The target is an outer membrane protein beta-barrel domain-containing protein from Flavobacterium.

Target sequence: MKKIFFTLLVFGCLSTSITYSQSKKHVYILEYSVGLGTDFIDNASFRGIGFEYRNMIKPNIGVGVGFGYNFFYEEKDYDTYTNGNESFSGKQFRYLHNIPMIVAGDYYFKPNEKINPFVGFGIGGNYIFKRTEMGVFLIDDEAFQFAMRPEVGAIFQAGPNANISFTAKYLIGTDADDIDAVNYFALNIGYVF

Starting binder sequence: RLRRIEVNLPDPDDPSKYLEVDIYLLDDGSIKVEVESRGMPYSRETIEQLVDLGKRVNKILGN

This is the structural model for those sequences.
Amino acid sequence: MKKIFFTLLVFGCLSTSITYSQSKKHVYILEYSVGLGTDFIDNASFRGIGFEYRNMIKPNIGVGVGFGYNFFYEEKDYDTYTNGNESFSGKQFRYLHNIPMIVAGDYYFKPNEKINPFVGFGIGGNYIFKRTEMGVFLIDDEAFQFAMRPEVGAIFQAGPNANISFTAKYLIGTDADDIDAVNYFALNIGYVF
Amino acid sequence: RLRRIEVNLPDPDDPSKYLEVDIYLLDDGSIKVEVESRGMPYSRETIEQLVDLGKRVNKILGN
């Protein structure tokens, strides 16, 4: 019963979105996200998702919220880690989870055209979970950082009611007590409802 | 901010048996230690040694 109601609610929301064009008042974007450029982990992330909502207060201005998840993982080769007279050697594993929560504004240069470039800027926060594993030892850090997120991208009309977005986002964190700011690029491809 | 250092010593012959020591570093500079043991006896001295080792590892690995 509850699962059927949830499914119908989700379908109803999607149906409403399908009836609108590029001049829609409410824009929803579900994104696949690739992350790169953290200081903690050298590897790019291919495990990321995003969701963006924009209220189009004018055809060329949208304001709204965004949520994301980017997971970074790295296996470091055997090495020796030293602090003063003490050292620890082994293979190290690093995990970094990011959940950005952003309030954003965007300017759209060519509303109602097949290719609509935009620039934007957001502020909010990033929930961070870091894990370092080495042998029998594990160190977890959990923090929240205030963040800024400039963005540039474009919306492409791929069909009558099918739009695709490409967005480059740069998440800029702020230092918190005893944890460095987390910064990274996110390259996103999305379906626009 | 919450930091947790964990030392987990599984029984090499039986993975359902383990001794886990968690060290929570609190914002006020205090620590909290939690011990979970399944099928592995331990002494107070053993726990104190693992806590000390965990603090040393934190200085080496905890940036």

Every structure and binding outcome here is a computed prediction, with nothing measured experimentally.

## Design 1

Does V7Y/K59Y enhance the binder's hold on the target?

Result: No, predicted binding falls sharply, and the starting design remains the incumbent. Val7, in the binder's first strand, rests against target Phe137, while Lys59 in the helix only grazes target Asn83. Tyrosine may be too bulky at position 7, but the variant has no reliable pose to confirm this.

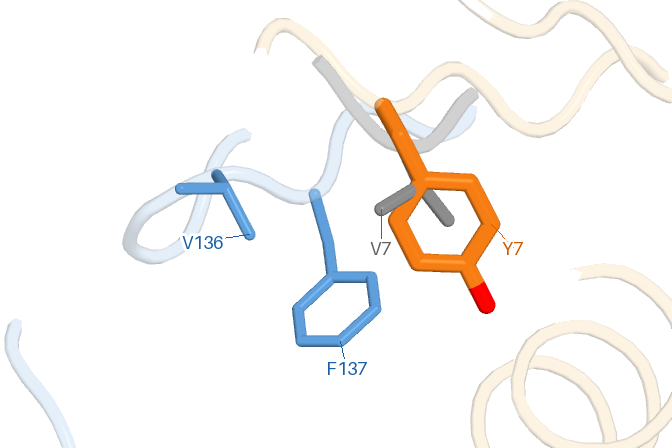
V7Y near target Val136 and Phe137, with the old side chain gray, the new one orange and target residues blue. These views use one predicted model apiece and draw its polar contacts as dashes; the discussion ignores those that don't recur across predictions.

## Design 2

After V57E/I60T, how well does this binder bind?

Result: Probably far less well than before. In the incumbent's helix, Val57 contacts target Phe88 and Phe137, and Ile60 covers target Tyr81, Glu86, Ser87 and Phe88. The variant cannot be placed confidently, plausibly because charged and polar groups suit this aromatic patch poorly.

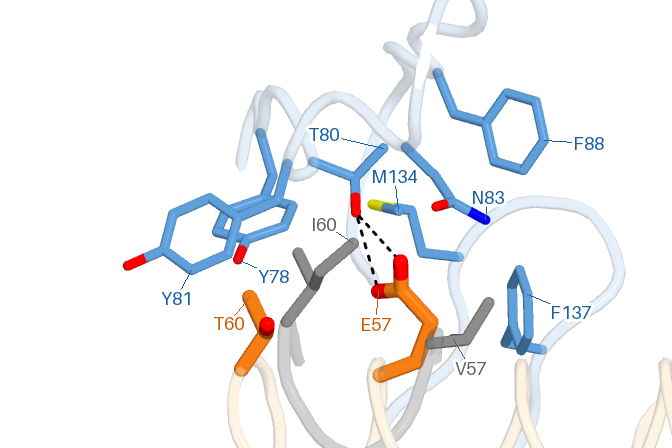
V57E/I60T with target residues including Tyr81, Phe88 and Phe137.

## Design 3

How would R3M/L53Q change engagement with the target?

Result: Predicted engagement is about unchanged, so the incumbent stays. Methionine loses the salt bridge from binder Arg3 to target Asp141 and only brushes the surface. In the helix, Gln53 meets target Phe137 as leucine does. A new salt bridge from binder Glu6 to target Arg131 may offer some compensation.

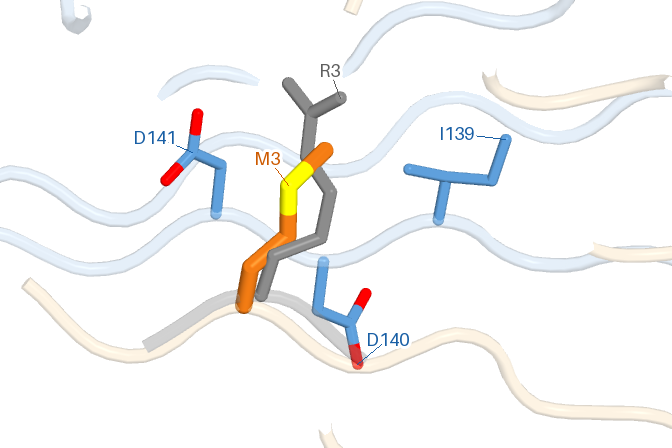
R3M beside target Ile139, Asp140 and Asp141.

## Design 4

Could R4K/L61R weaken the interaction with the target?

Result: Yes, it likely weakens it greatly, and no dependable pose emerges. Binder Arg4 forms a salt bridge with target Asp140, and lysine retains the positive charge. The more drastic mutation is at the helix end, where Leu61 nestles against target Tyr81, Phe88 and Met134. Burying arginine there is the likelier problem, though the pair is not separated.

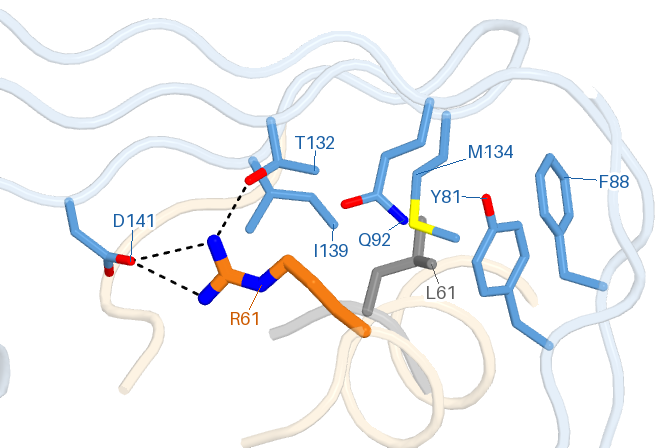
L61R with target residues including Tyr81, Phe88 and Met134.

## Design 5

Is R3H/E6L estimated to strengthen, weaken or preserve binding?

Result: It roughly preserves it, by this estimate, and is not carried forward. Binder His3 still touches target Asp141 without a salt bridge, again suggesting that this charge pair is dispensable. Leu6 keeps glutamate's packing and backbone hydrogen bond with target Leu138. Such bonds between strands can survive quite different side chains.

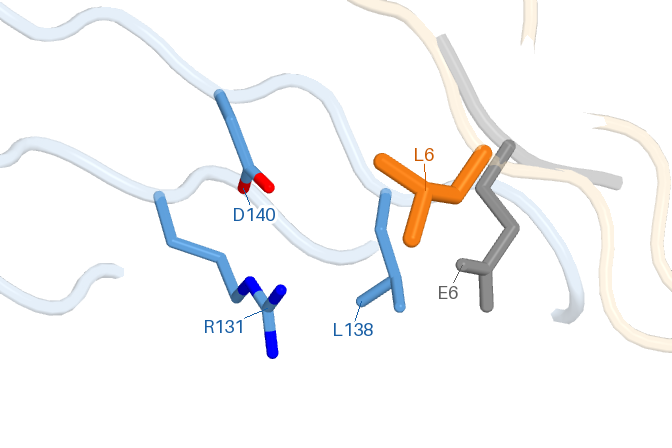
E6L near target Arg131, Leu138 and Asp140.

## Design 6

Does R4N/N8W enhance binding to the target?

Result: No, predicted binding is essentially unaltered, and the incumbent stands. Binder Asn4 gives up arginine's salt bridge to target Asp140 but keeps the backbone bond, and it removes a positive charge near target Arg131. That target arginine now pairs with binder Glu6. Trp8 retains the backbone bond to target Val136, its large ring adding no lasting contact.

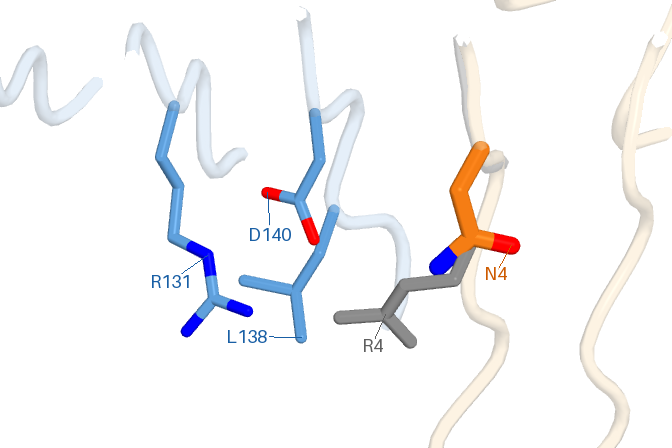
R4N near target Arg131, Leu138 and Asp140.

## Design 7

After R4D/I5S, how well does this binder bind?

Result: Probably much less well, with no trustworthy pose. Binder Asp4 would put a negative charge beside target Asp140, while Ser5 would remove the hydrophobic side chain lying against target Ile139. Since asparagine is tolerated at position 4, losing arginine alone seems an insufficient explanation. Repulsion, lost packing or both could be responsible.

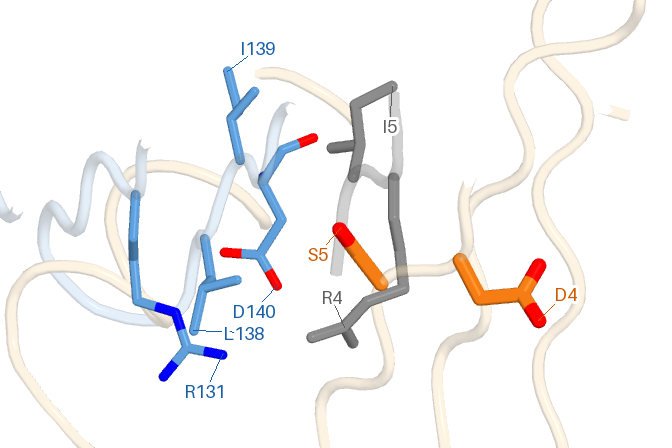
R4D/I5S laid onto the earlier design's pose, with target Arg131, Leu138, Ile139 and Asp140.

## Design 8

How would N8R/L61I change engagement with the target?

Result: It strengthens predicted engagement and becomes the incumbent. Binder Arg8 makes the same backbone bond to target Val136 as asparagine. Ile61 keeps leucine's contacts with target Tyr81, Phe88 and Met134 and also reaches Ile139. Its different branching may fill this hydrophobic site better, although neither mutation is tested alone.

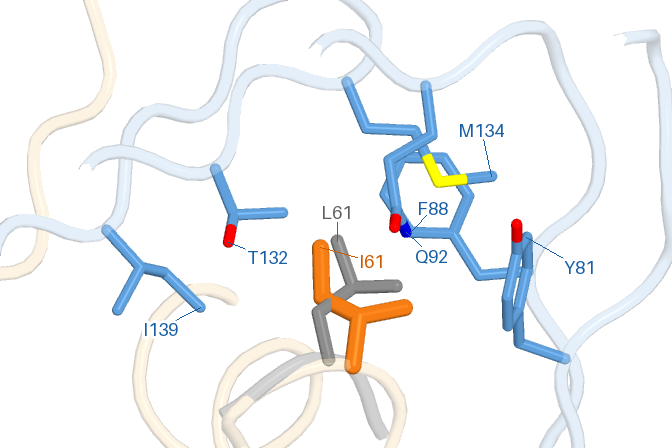
L61I with target residues including Tyr81, Phe88, Met134 and Ile139.

## Design 9

Could L2R weaken the interaction with the target?

Result: Unlikely; it should strengthen it, and this design takes over as the incumbent. The contacts do not explain the gain. In the binder's opening loop, Leu2 has a backbone bond to target Glu142, whereas Arg2 merely skims target Asp140, Asp141 and Glu142. General attraction to this acidic stretch is one possibility.

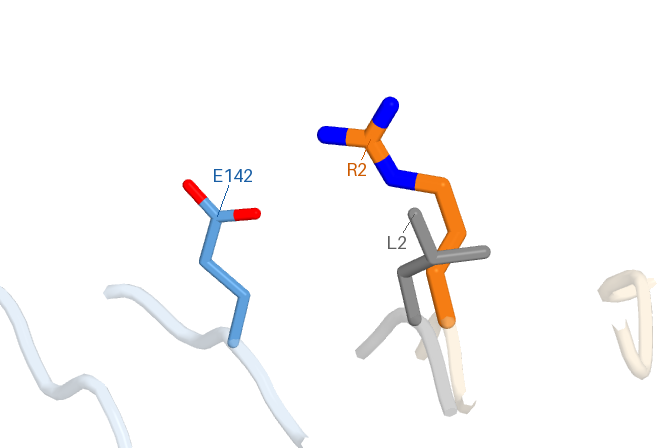
L2R beside target Glu142.

## Design 10

What is the best estimate for I60Q: stronger, weaker or preserved binding?

Result: Much weaker, by this estimate. In the incumbent, Ile60 spreads over target Tyr81, Thr82, Asn83, Glu86, Ser87 and Phe88. Glutamine hydrogen-bonds to the Asn83 backbone but packs only against Asn83 and Phe88, and binder Ile61 also loses Phe88. This single mutation suggests that a polar bond cannot replace broad hydrophobic coverage here.

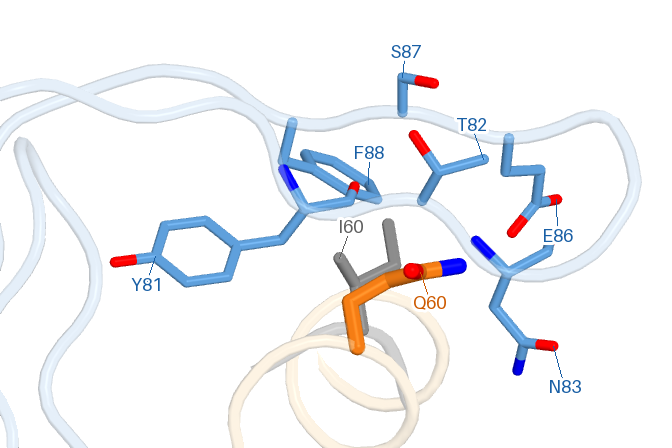
I60Q with target Tyr81, Thr82, Asn83, Glu86, Ser87 and Phe88.

## Design 11

Does E6R/S30D enhance binding to the target?

Result: Yes, it enhances predicted binding, making this the new incumbent. Binder Arg6 keeps the backbone bond to target Leu138 and restores packing there that Glu6 lost in design 9. Removing a negative charge near target Asp140 may also help. Position 30, in the binder's third strand, makes no persistent target contact as either residue, but an indirect contribution remains possible.

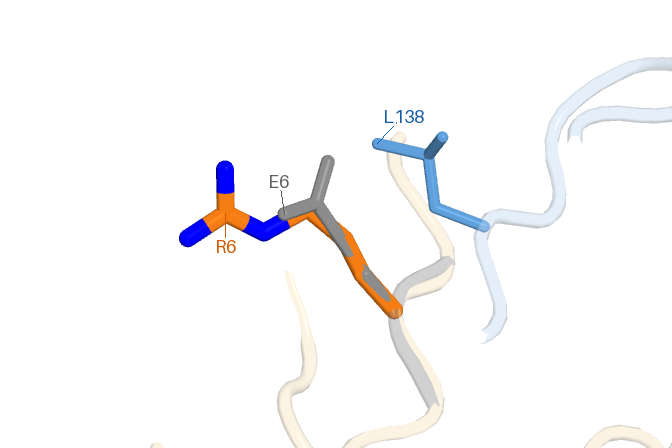
E6R beside target Leu138.

## Design 12

After I60P/I61V, how well does this binder bind?

Result: Probably far worse than the incumbent. Both binder isoleucines sit on the target's aromatic patch, and neither replacement keeps a stable contact. Binder Val57 also leaves target Phe88, and Arg56 loses its salt bridge to target Glu86. Proline probably distorts the helix end, while the shorter valine may not reach as far.

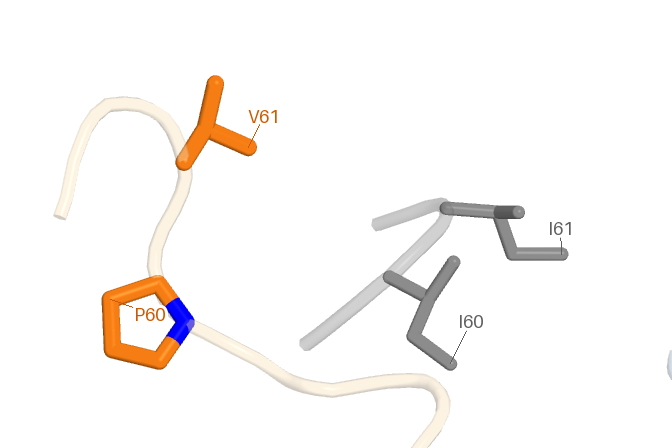
I60P/I61V, with the old binder laid onto the new pose.

## Design 13

How would R1E/I5V change engagement with the target?

Result: It weakens predicted engagement, so the incumbent stays. Binder Arg1 forms a salt bridge with target Asp177, whereas Glu1 rests against target Ala143 instead. Val5 still contacts target Ile139, with a smaller side chain. Charge reversal near an acidic loop is a plausible cause, though reduced packing may share the blame.

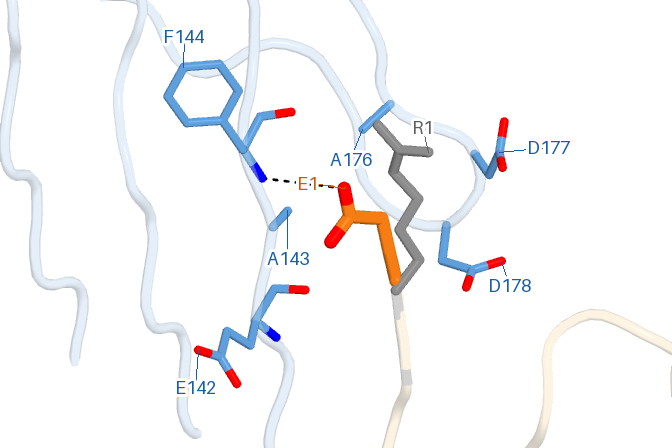
R1E with target residues including Glu142, Ala143, Asp177 and Asp178.

## Design 14

Could E45S/N63R weaken the interaction with the target?

Result: Unlikely; it should stay similar, and the incumbent is retained. Binder position 45, in the helix, has no regular target contact before or after. At the binder's tail, Arg63 keeps asparagine's backbone hydrogen bond to target Lys130 and brings a like charge near target Arg94, with little apparent net effect.

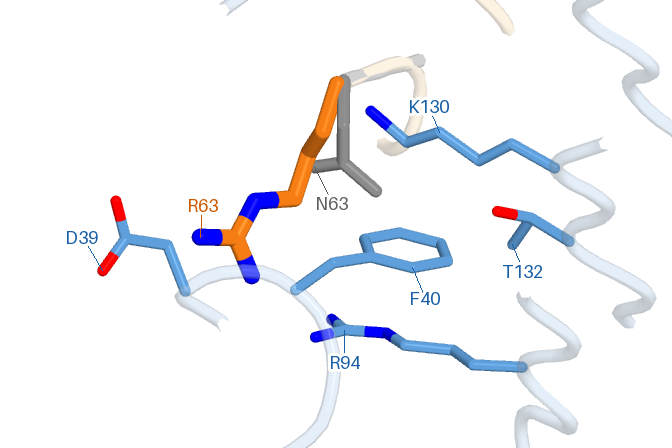
N63R with target residues including Arg94, Lys130 and Thr132.

## Design 15

By the best estimate, does L9A/R56N strengthen, weaken or preserve binding?

Result: It weakens it in the prediction and is set aside. Binder Leu9 lies against target Val136, a contact that alanine loses. In the helix, Asn56 trades arginine's salt bridge with target Glu86 for a hydrogen bond, and binder Ile61 slips off target Phe88. Either mutation could account for the decline.

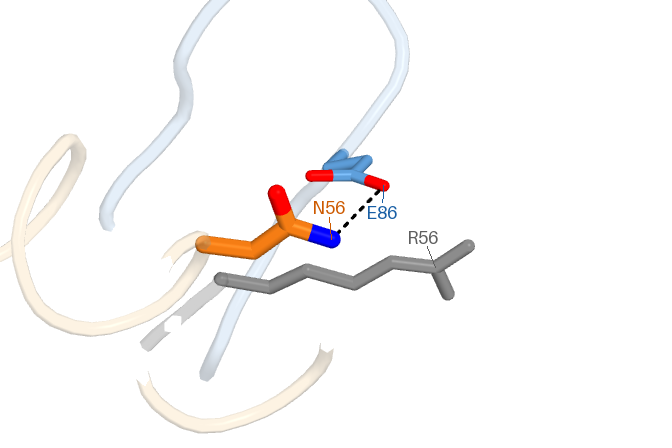
R56N beside target Glu86.

## What the target wants from a binder

The best design is design 11, which carries L2R/E6R/N8R/S30D/L61I and is predicted to bind far better than the start, with a confidently modelled interface.

Final binder sequence: RRRRIRVRLPDPDDPSKYLEVDIYLLDDGDIKVEVESRGMPYSRETIEQLVDLGKRVNKIIGN

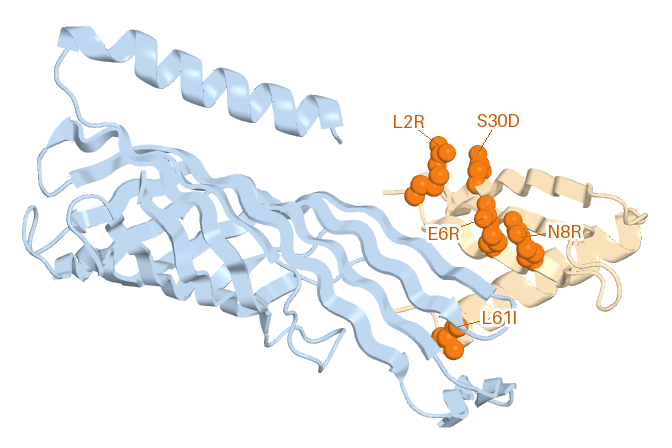
The final complex, with the target pale blue, the binder pale orange and side chains that differ from the start as orange spheres.

The predictions favor a binder strand that pairs through backbone bonds at positions 4, 6 and 8 with target Asp140, Leu138 and Val136. These positions accept varied side chains, though the best design has arginine at each. Between them, the favored residues are aliphatic: Ile5, Val7 and Leu9 against target Ile139, Phe137 and Val136.

On the binder's helix, the predictions favor Val57, Ile60 and Ile61 over the patch formed by target Tyr81, Phe88, Met134 and Phe137. The evidence is clearest for Ile60, where glutamine alone causes a large predicted loss. Positive charge appears to suit the acidic edges, with binder Arg1 at target Asp177, Arg2 near Asp140 to Glu142, and Arg56 at Glu86. Binder positions 3, 45, 53 and 63 look more forgiving.

The predictions disfavor polar or charged residues at binder positions 57, 60 and 61, proline at 60, acidic residues at 1 or 4, tyrosine at 7, and smaller side chains at 5 or 9. Most of these warnings come from paired mutations, so the individual culprits remain uncertain.